# Recognizing a Loop Surface on a Bacterial Lipoprotein

A site made of loops poses a mixed chemical problem. Nonpolar side chains that gain from being covered lie beside hydroxyls, carboxylates and backbone groups that need hydrogen-bond partners once water is displaced. The target here, a lipoprotein from Neglectibacter timonensis, presents such a surface to a helical minibinder of 87 residues.

Target sequence: MMKKSYFSLFLLTAALLLTGCAADKSAGPELRTYAYTASEEPVKPTLQFQEDGQFQFSYSVLSSQILCGAYEVQDDSLLLKAEGDSGIYVFRLNGEFLTFDAKASPKLPGFASIPDGAVFR

Starting binder sequence: SEEAVARFLAEKHRELLARTREAVERGESELATILMIAETNRQMRRFIEENLSDPEVQKRYYEAAQDIIAEAVKVYKEARREAAERQ

Modelled complex:
Amino acid sequence: MMKKSYFSLFLLTAALLLTGCAADKSAGPELRTYAYTASEEPVKPTLQFQEDGQFQFSYSVLSSQILCGAYEVQDDSLLLKAEGDSGIYVFRLNGEFLTFDAKASPKLPGFASIPDGAVFR
Amino acid sequence: SEEAVARFLAEKHRELLARTREAVERGESELATILMIAETNRQMRRFIEENLSDPEVQKRYYEAAQDIIAEAVKVYKEARREAAERQ
């Protein structure tokens, strides 16, 4: 009796875990967290993408804000449309990693240490 | 009130700079010091939110808090450099 119920629930749970991995490599960023691993900061800047087309960009642990909003892919450019009139941050899609385009992006606060060309992987 | 917020930020400014220098002198880790600075920023922003309701006024004090944090980072880097030179 109990075995049947757990088996069905396990299969549904396993199927849900398997559906998120492969589809995003062909068109846009992967649905995972990218990090600026070369950063000298004790907490690395991160950029995360979700299935609903939203991003979260944590550019510094010193900020009380995480930039959030919708993202859009145009050719090899990744446009992060931050909510609250925070502007549009631009990255370049470069194979399996992203490159920060500081020149095309709003200026981050001075305590944020993300240079032009920073690689998020 | 703006007066209360201005006083709170001035107090946090002085405290933060002193605590930042002390952290370096005690040899605290960079992570621990950066998290202390980040917590001070959260306290200042929360106080602004709790004591001011006009978004234009809040914006001015958010910018002031951001400047305090930037100064603390500069003080931290200078203190770290000075400590390294003594070795």

The site comprises the target's loop segments Glu40 to Val43, Val61 to Gln65 and Pro109 to Phe111, which the binder meets with its second and third helices. Every structure and binding outcome described here is a computer prediction, and none has been measured. Each mutant is made from and compared with the baseline, the best design up to that point.

## Helix 3 and the target's phenylalanine loop

The I69G mutant, altered in helix 3, is predicted to bind far worse than the starting design. The binder's Ile69 lies against the target's Leu62 and Phe111, bridging nonpolar groups from separate loops, whereas the glycine mutant cannot be placed reliably on the target. Glycine removes the bridging side chain and also tends to destabilize helices, so either effect may contribute.

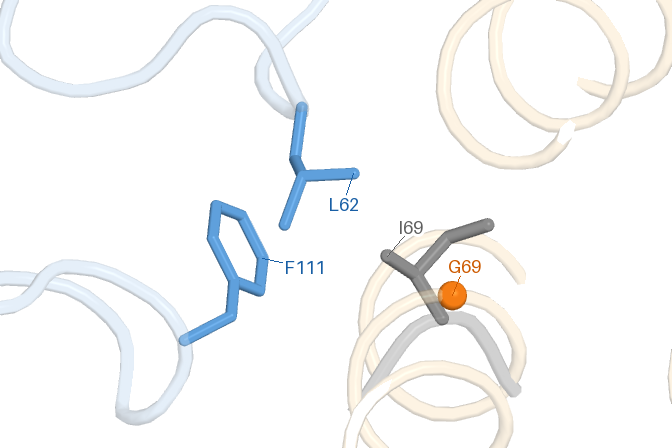
I69G, laid onto the earlier design's pose beside target Leu62 and Phe111, with the old side chain in gray, the new residue in orange and target residues in blue. Throughout, dashed lines are the polar contacts of just the one model drawn; only those that persist from model to model count as bonds in the text.

With Y62K, also in helix 3, predicted affinity rises. Neither tyrosine nor lysine at this binder position keeps a steady contact with the target, although the binder's Arg45 now rests against target Ser64. Any benefit is probably indirect, and the contacts do not establish its cause. Lys62 enters the baseline.

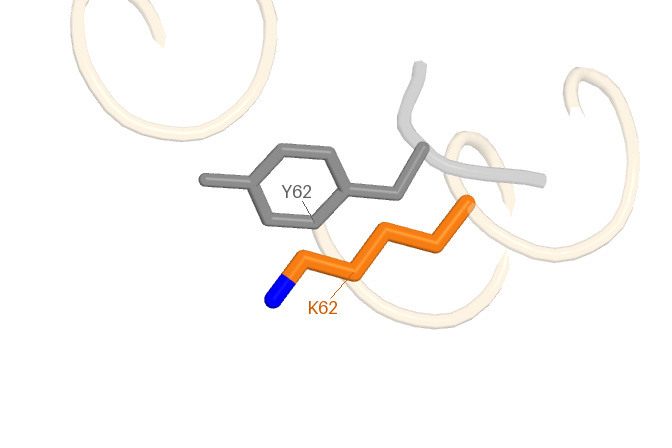
Y62K on the binder, with no target residue near enough to be drawn.

The Q66D mutant, one turn along the helix, is predicted to bind better. Aspartate lies against the target's Pro109 and Phe111, as glutamine does. Elsewhere, binder Ala70 comes into contact with Phe111, while binder Arg45 gives up its hydrogen bond and packing with target Gln65. The shorter side chain may let helix 3 settle closer to the phenylalanine loop, since no charge pairing appears that would explain the gain. Asp66 is carried forward.

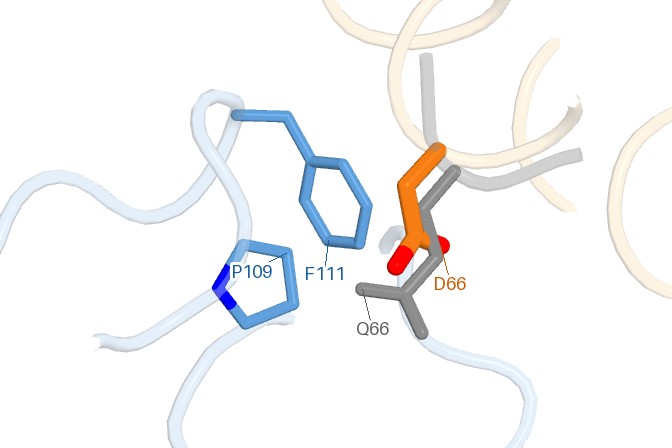
Q66D beside the target's Pro109 and Phe111.

## The nonpolar patch and its rim

For L31E, in helix 2, predicted affinity is far lower. In the baseline, binder Leu31 only grazes the target's Pro42 and Val43. Glutamate makes no lasting contact, and the nearby binder Ile34 also loses its hold on Pro42. A carboxylate is plausibly a poor neighbor for a target loop that combines these nonpolar residues with the acidic Glu40 and Glu41.

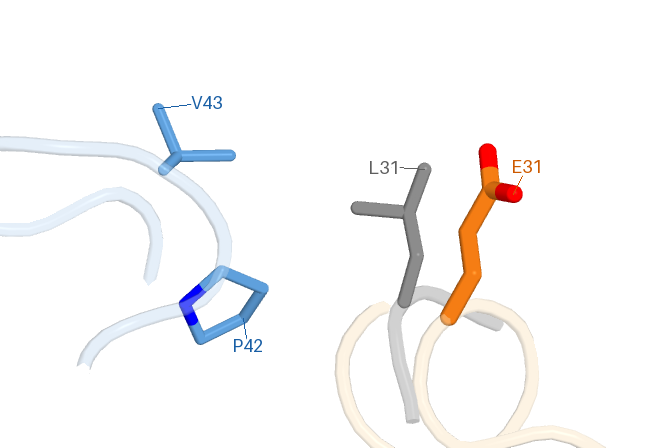
L31E with the target's Pro42 and Val43.

The helix 3 substitution I69V leaves predicted affinity about the same. Valine is one carbon smaller but still reaches the target's Leu62 and Phe111, which suggests that a branched nonpolar group matters more here than its exact length. The baseline keeps Ile69.

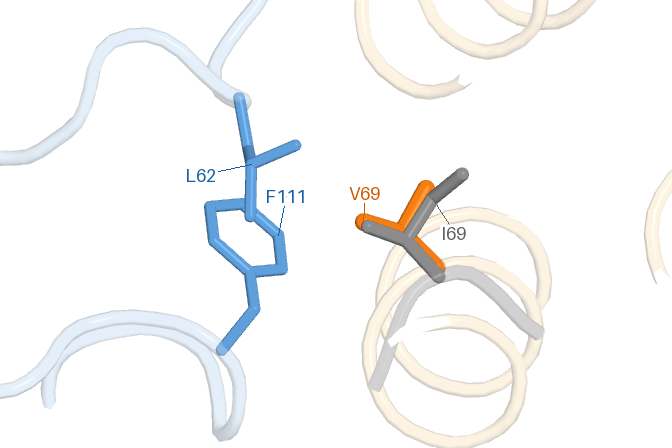
I69V next to target Leu62 and Phe111.

The I34W mutant, changed in helix 2, is predicted to bind better. Tryptophan preserves the contacts of isoleucine with the target's Pro42 and Leu62, and adds both packing and a hydrogen bond with target Glu41. An indole seems well suited to this boundary, because its broad face covers nonpolar groups while its NH can donate to an acceptor at the edge. Trp34 joins the baseline.

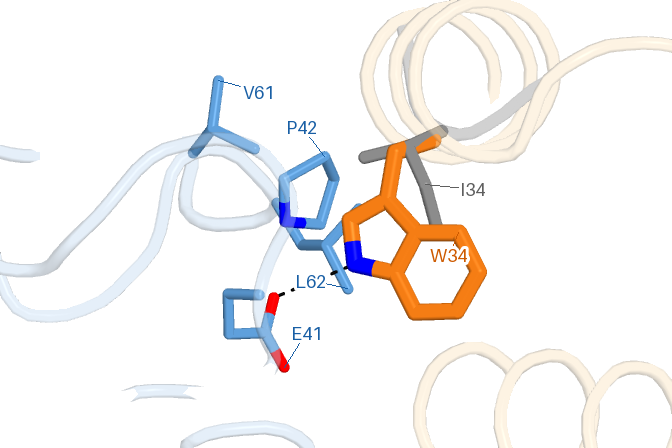
I34W among the target's Glu41, Pro42, Val61 and Leu62.

With K77R, farther along helix 3, predicted affinity is essentially unchanged. The binder's Lys77 has no steady partner on the target, whereas arginine forms a salt bridge with target Glu41, and binder Trp34 gains contact with target Val61. An ion pair at the rim may barely repay the cost of desolvating its charges and fixing a flexible side chain. The substitution is not retained.

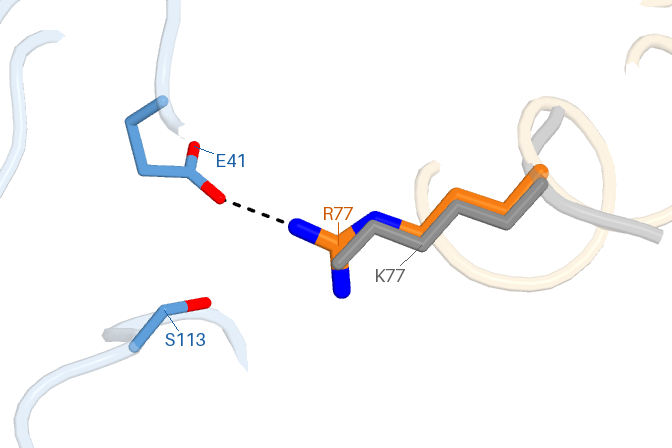
K77R with target Glu41 and Ser113.

Predicted affinity falls sharply with I69K. In place of isoleucine's fit against the target's Leu62 and Phe111, there is no dependable bound arrangement to inspect. Lysine would presumably bring a charge into a nonpolar contact. Together with glycine and valine, it suggests that binder position 69 needs an uncharged, hydrophobic side chain.

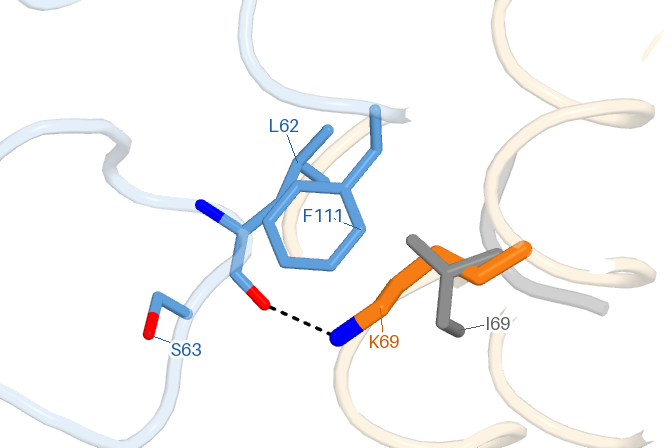
I69K near the target's Leu62, Ser63 and Phe111.

## Polar contacts and their nonpolar neighbors

The N41K mutant, altered in helix 2, is predicted to bind far worse. The binder's Asn41 forms a hydrogen bond to the backbone of target Leu62, while lysine instead lies against target Phe111. Binder Lys77 gains a hydrogen bond to target Ser113, but helix 2 loosens: its Leu31 leaves target Pro42, and its Trp34 and Arg45 lose their hydrogen bonds to target Glu41 and Ser64, respectively. The short amide appears to help hold the helix in register with the loops.

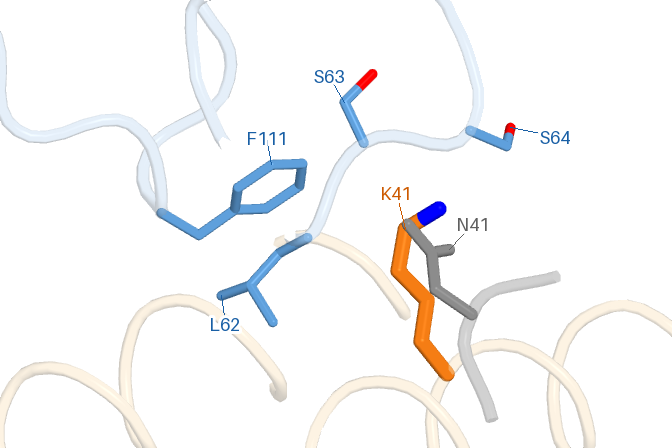
N41K with the target's Leu62, Ser63, Ser64 and Phe111.

For K77A, predicted affinity stays about level with the baseline. Alanine, like lysine, makes no regular contact with the target. Since shortening the side chain matters as little as adding a salt bridge, this helix 3 position seems to contribute little, and Lys77 remains.

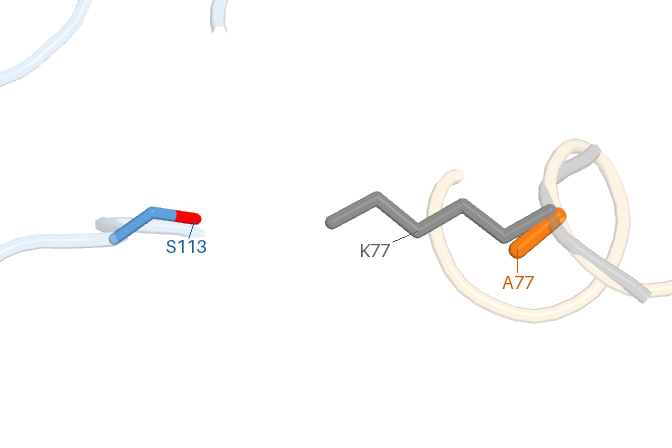
K77A near target Ser113.

Predicted affinity is lower with E30G, in helix 2. The binder's Glu30 rests against target Pro42, which glycine only brushes. Binder Leu31 also loses contact with that proline, and the hydrogen bonds from binder Trp34 to target Glu41 and from binder Arg45 to target Ser64 disappear. Glutamate may supply both a packing surface, through its methylene groups, and helical stability that glycine lacks.

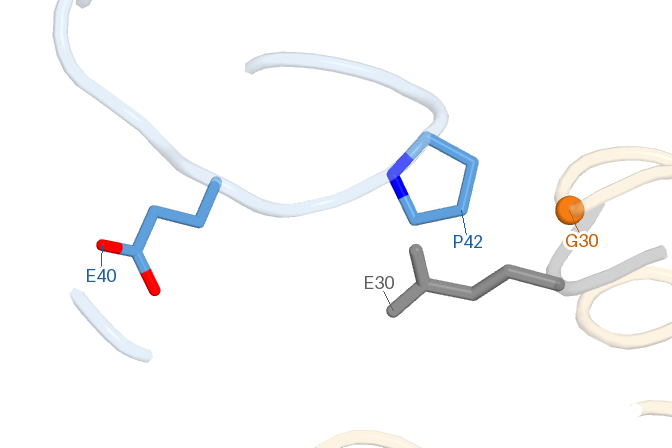
E30G beside the target's Glu40 and Pro42.

The helix 3 mutant V73N is predicted to bind much worse. Binder Val73 makes only glancing contact with the target's Leu62 and Phe111, whereas asparagine sits against Leu62. Binder Trp34 gains contact with target Val61, and binder Arg42 with target Ser64, but the tryptophan loses its hydrogen bond to target Glu41. A likely cost is that a polar amide sheds water beside a leucine side chain that offers no hydrogen bond in return.

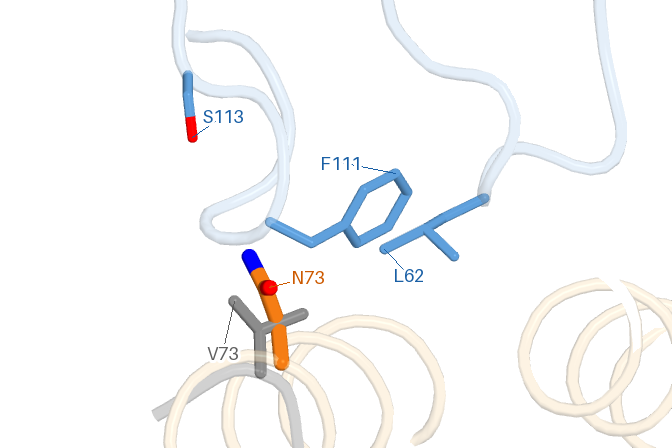
V73N with target Leu62, Phe111 and Ser113.

With N41F, predicted affinity falls. Phenylalanine spreads over the target's Leu62, Ser63 and Phe111, but its ring cannot reproduce asparagine's hydrogen bond to the Leu62 backbone. The bond between binder Trp34 and target Glu41 is lost as well. Nonpolar packing may compensate in part, which would explain why the penalty is smaller than with lysine.

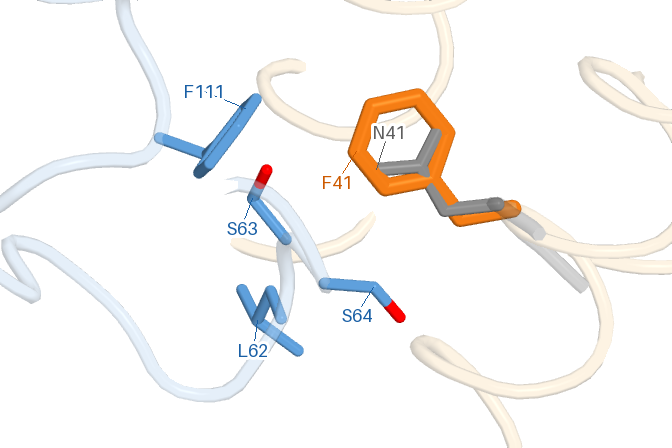
N41F among the target's Leu62, Ser63, Ser64 and Phe111.

## Along the target's leucine and phenylalanine loops

Predicted affinity is far lower for A38I, in helix 2. The binder's Ala38 sets its methyl group against target Leu62. Isoleucine keeps that contact and reaches target Val61, yet binder Leu31 parts from target Pro42 and binder Trp34 loses its hydrogen bond to target Glu41. The added bulk may shift the helix, so that a local gain costs contacts farther along it.

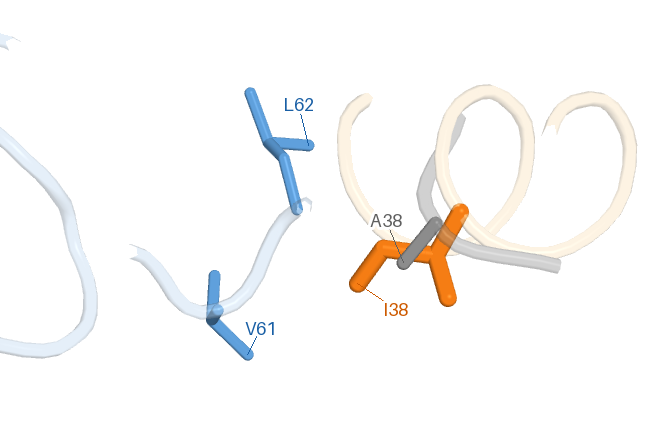
A38I beside target Val61 and Leu62.

The A70E mutant is predicted to bind about as well as the baseline. At this helix 3 position, alanine and glutamate both touch the target's Gly110 and Phe111. The carboxylate can probably remain in water while the base of the side chain makes the contact. Ala70 stays.

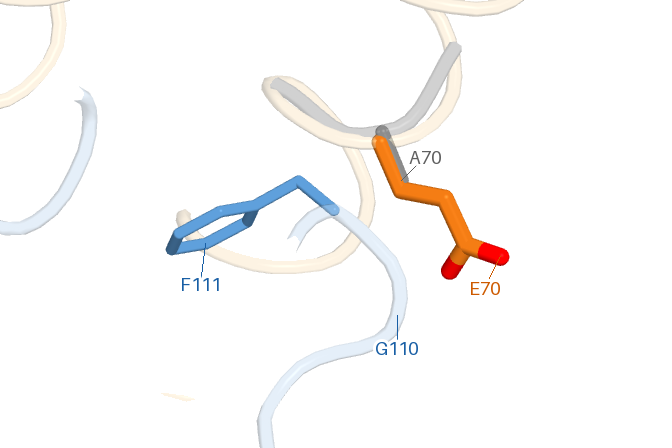
A70E with the target's Gly110 and Phe111.

The A38F mutant is predicted to bind worse. Phenylalanine extends alanine's contact with target Leu62 to the neighboring Ser63 and Ser64, placing a nonpolar ring by polar groups. It is larger than isoleucine yet less damaging, so volume alone cannot explain the order. A small residue seems to fit best, and isoleucine's branching close to the backbone may be especially hard to accommodate.

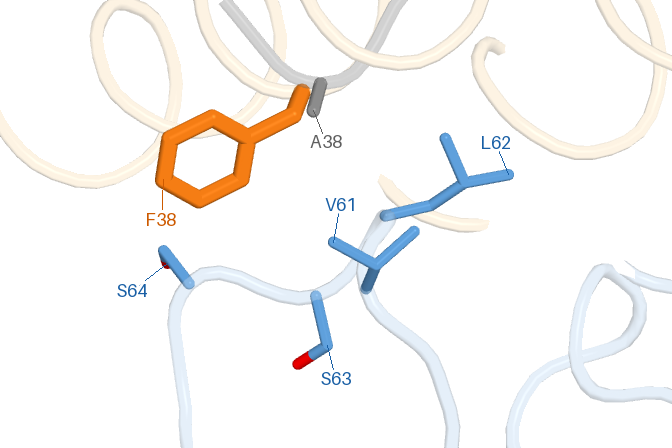
A38F alongside target Val61, Leu62, Ser63 and Ser64.

With R45Y, in helix 2, predicted affinity is higher. The binder's Arg45 forms a hydrogen bond to target Ser64, whereas tyrosine lies against both Ser64 and Gln65. The binder's Asn41 and Arg42 also gain backbone hydrogen bonds to that serine. The flat, less flexible ring may seat the loop against the helix, where its polar groups find new partners. Tyr45 becomes part of the baseline.

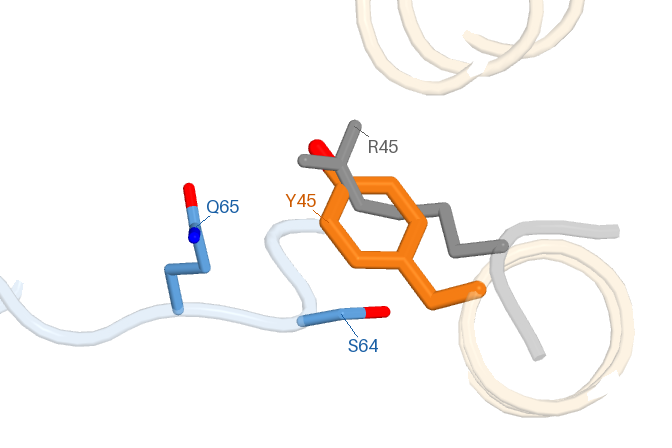
R45Y next to the target's Ser64 and Gln65.

The helix 3 substitution A70Y makes no appreciable difference to predicted affinity. Tyrosine meets the same target residues as alanine, Gly110 and Phe111. That small, acidic and aromatic side chains all fare alike suggests an open edge of the interface, and the baseline keeps alanine.

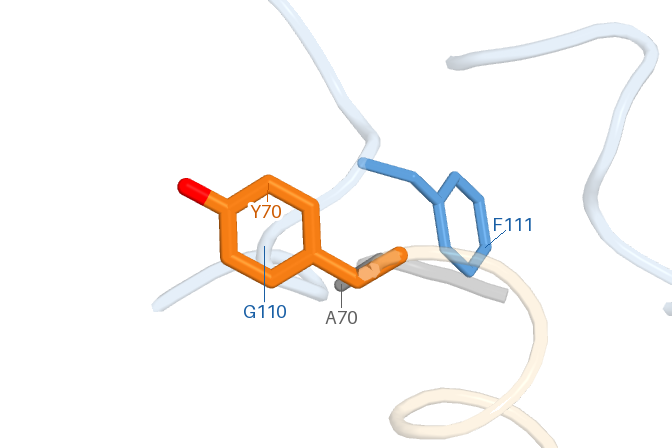
A70Y beside target Gly110 and Phe111.

## The interface as a whole

The best design overall is I34W/R45Y/Y62K/Q66D. It is predicted to bind far better than the starting design, and its interface is modelled with confidence.

Final binder sequence: SEEAVARFLAEKHRELLARTREAVERGESELATWLMIAETNRQMYRFIEENLSDPEVQKRYKEAADDIIAEAVKVYKEARREAAERQ

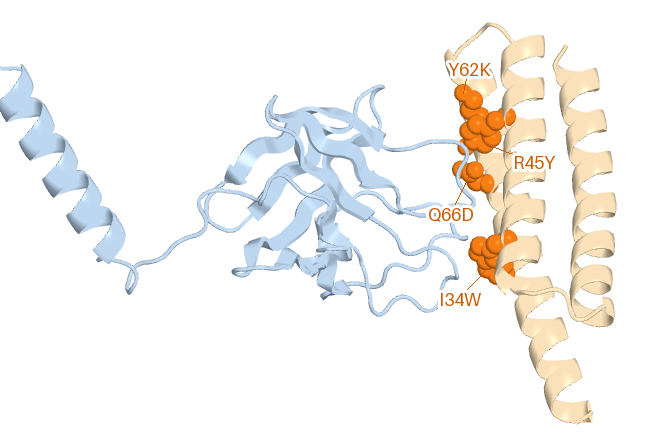
The whole final complex, with the target in pale blue, the binder in pale orange and the side chains of I34W/R45Y/Y62K/Q66D as orange spheres.

The predictions favor a binder that surrounds the target's Leu62 and Phe111 with closely fitted nonpolar groups. On the binder, this means isoleucine or valine at 69, a small alanine at 38 and valine in preference to a polar amide at 73. Binder Ile37 also touches Leu62, though its importance is untested. Amid this packing, the favored residue at binder position 41 is asparagine, whose amide bonds to the target's backbone.

On the flanks, the predictions favor aromatic side chains that carry a polar group: binder Trp34 against target Glu41 and Pro42, and binder Tyr45 against target Ser64 and Gln65. They also favor keeping binder Glu30 and Leu31 beside target Pro42, a short aspartate at binder position 66 and, for reasons that remain unclear, lysine at binder position 62. Binder positions 70 and 77 tolerate every substitution tried.

The changes to avoid in the binder, by these predictions, are glycine at 30 or 69, an acidic residue at 31, a basic one at 69, a polar one at 73, added bulk at 38 and loss of the amide at 41. A new contact is best judged by what happens to the rest of the interface, since several mutants reach additional target residues and are still predicted to bind worse.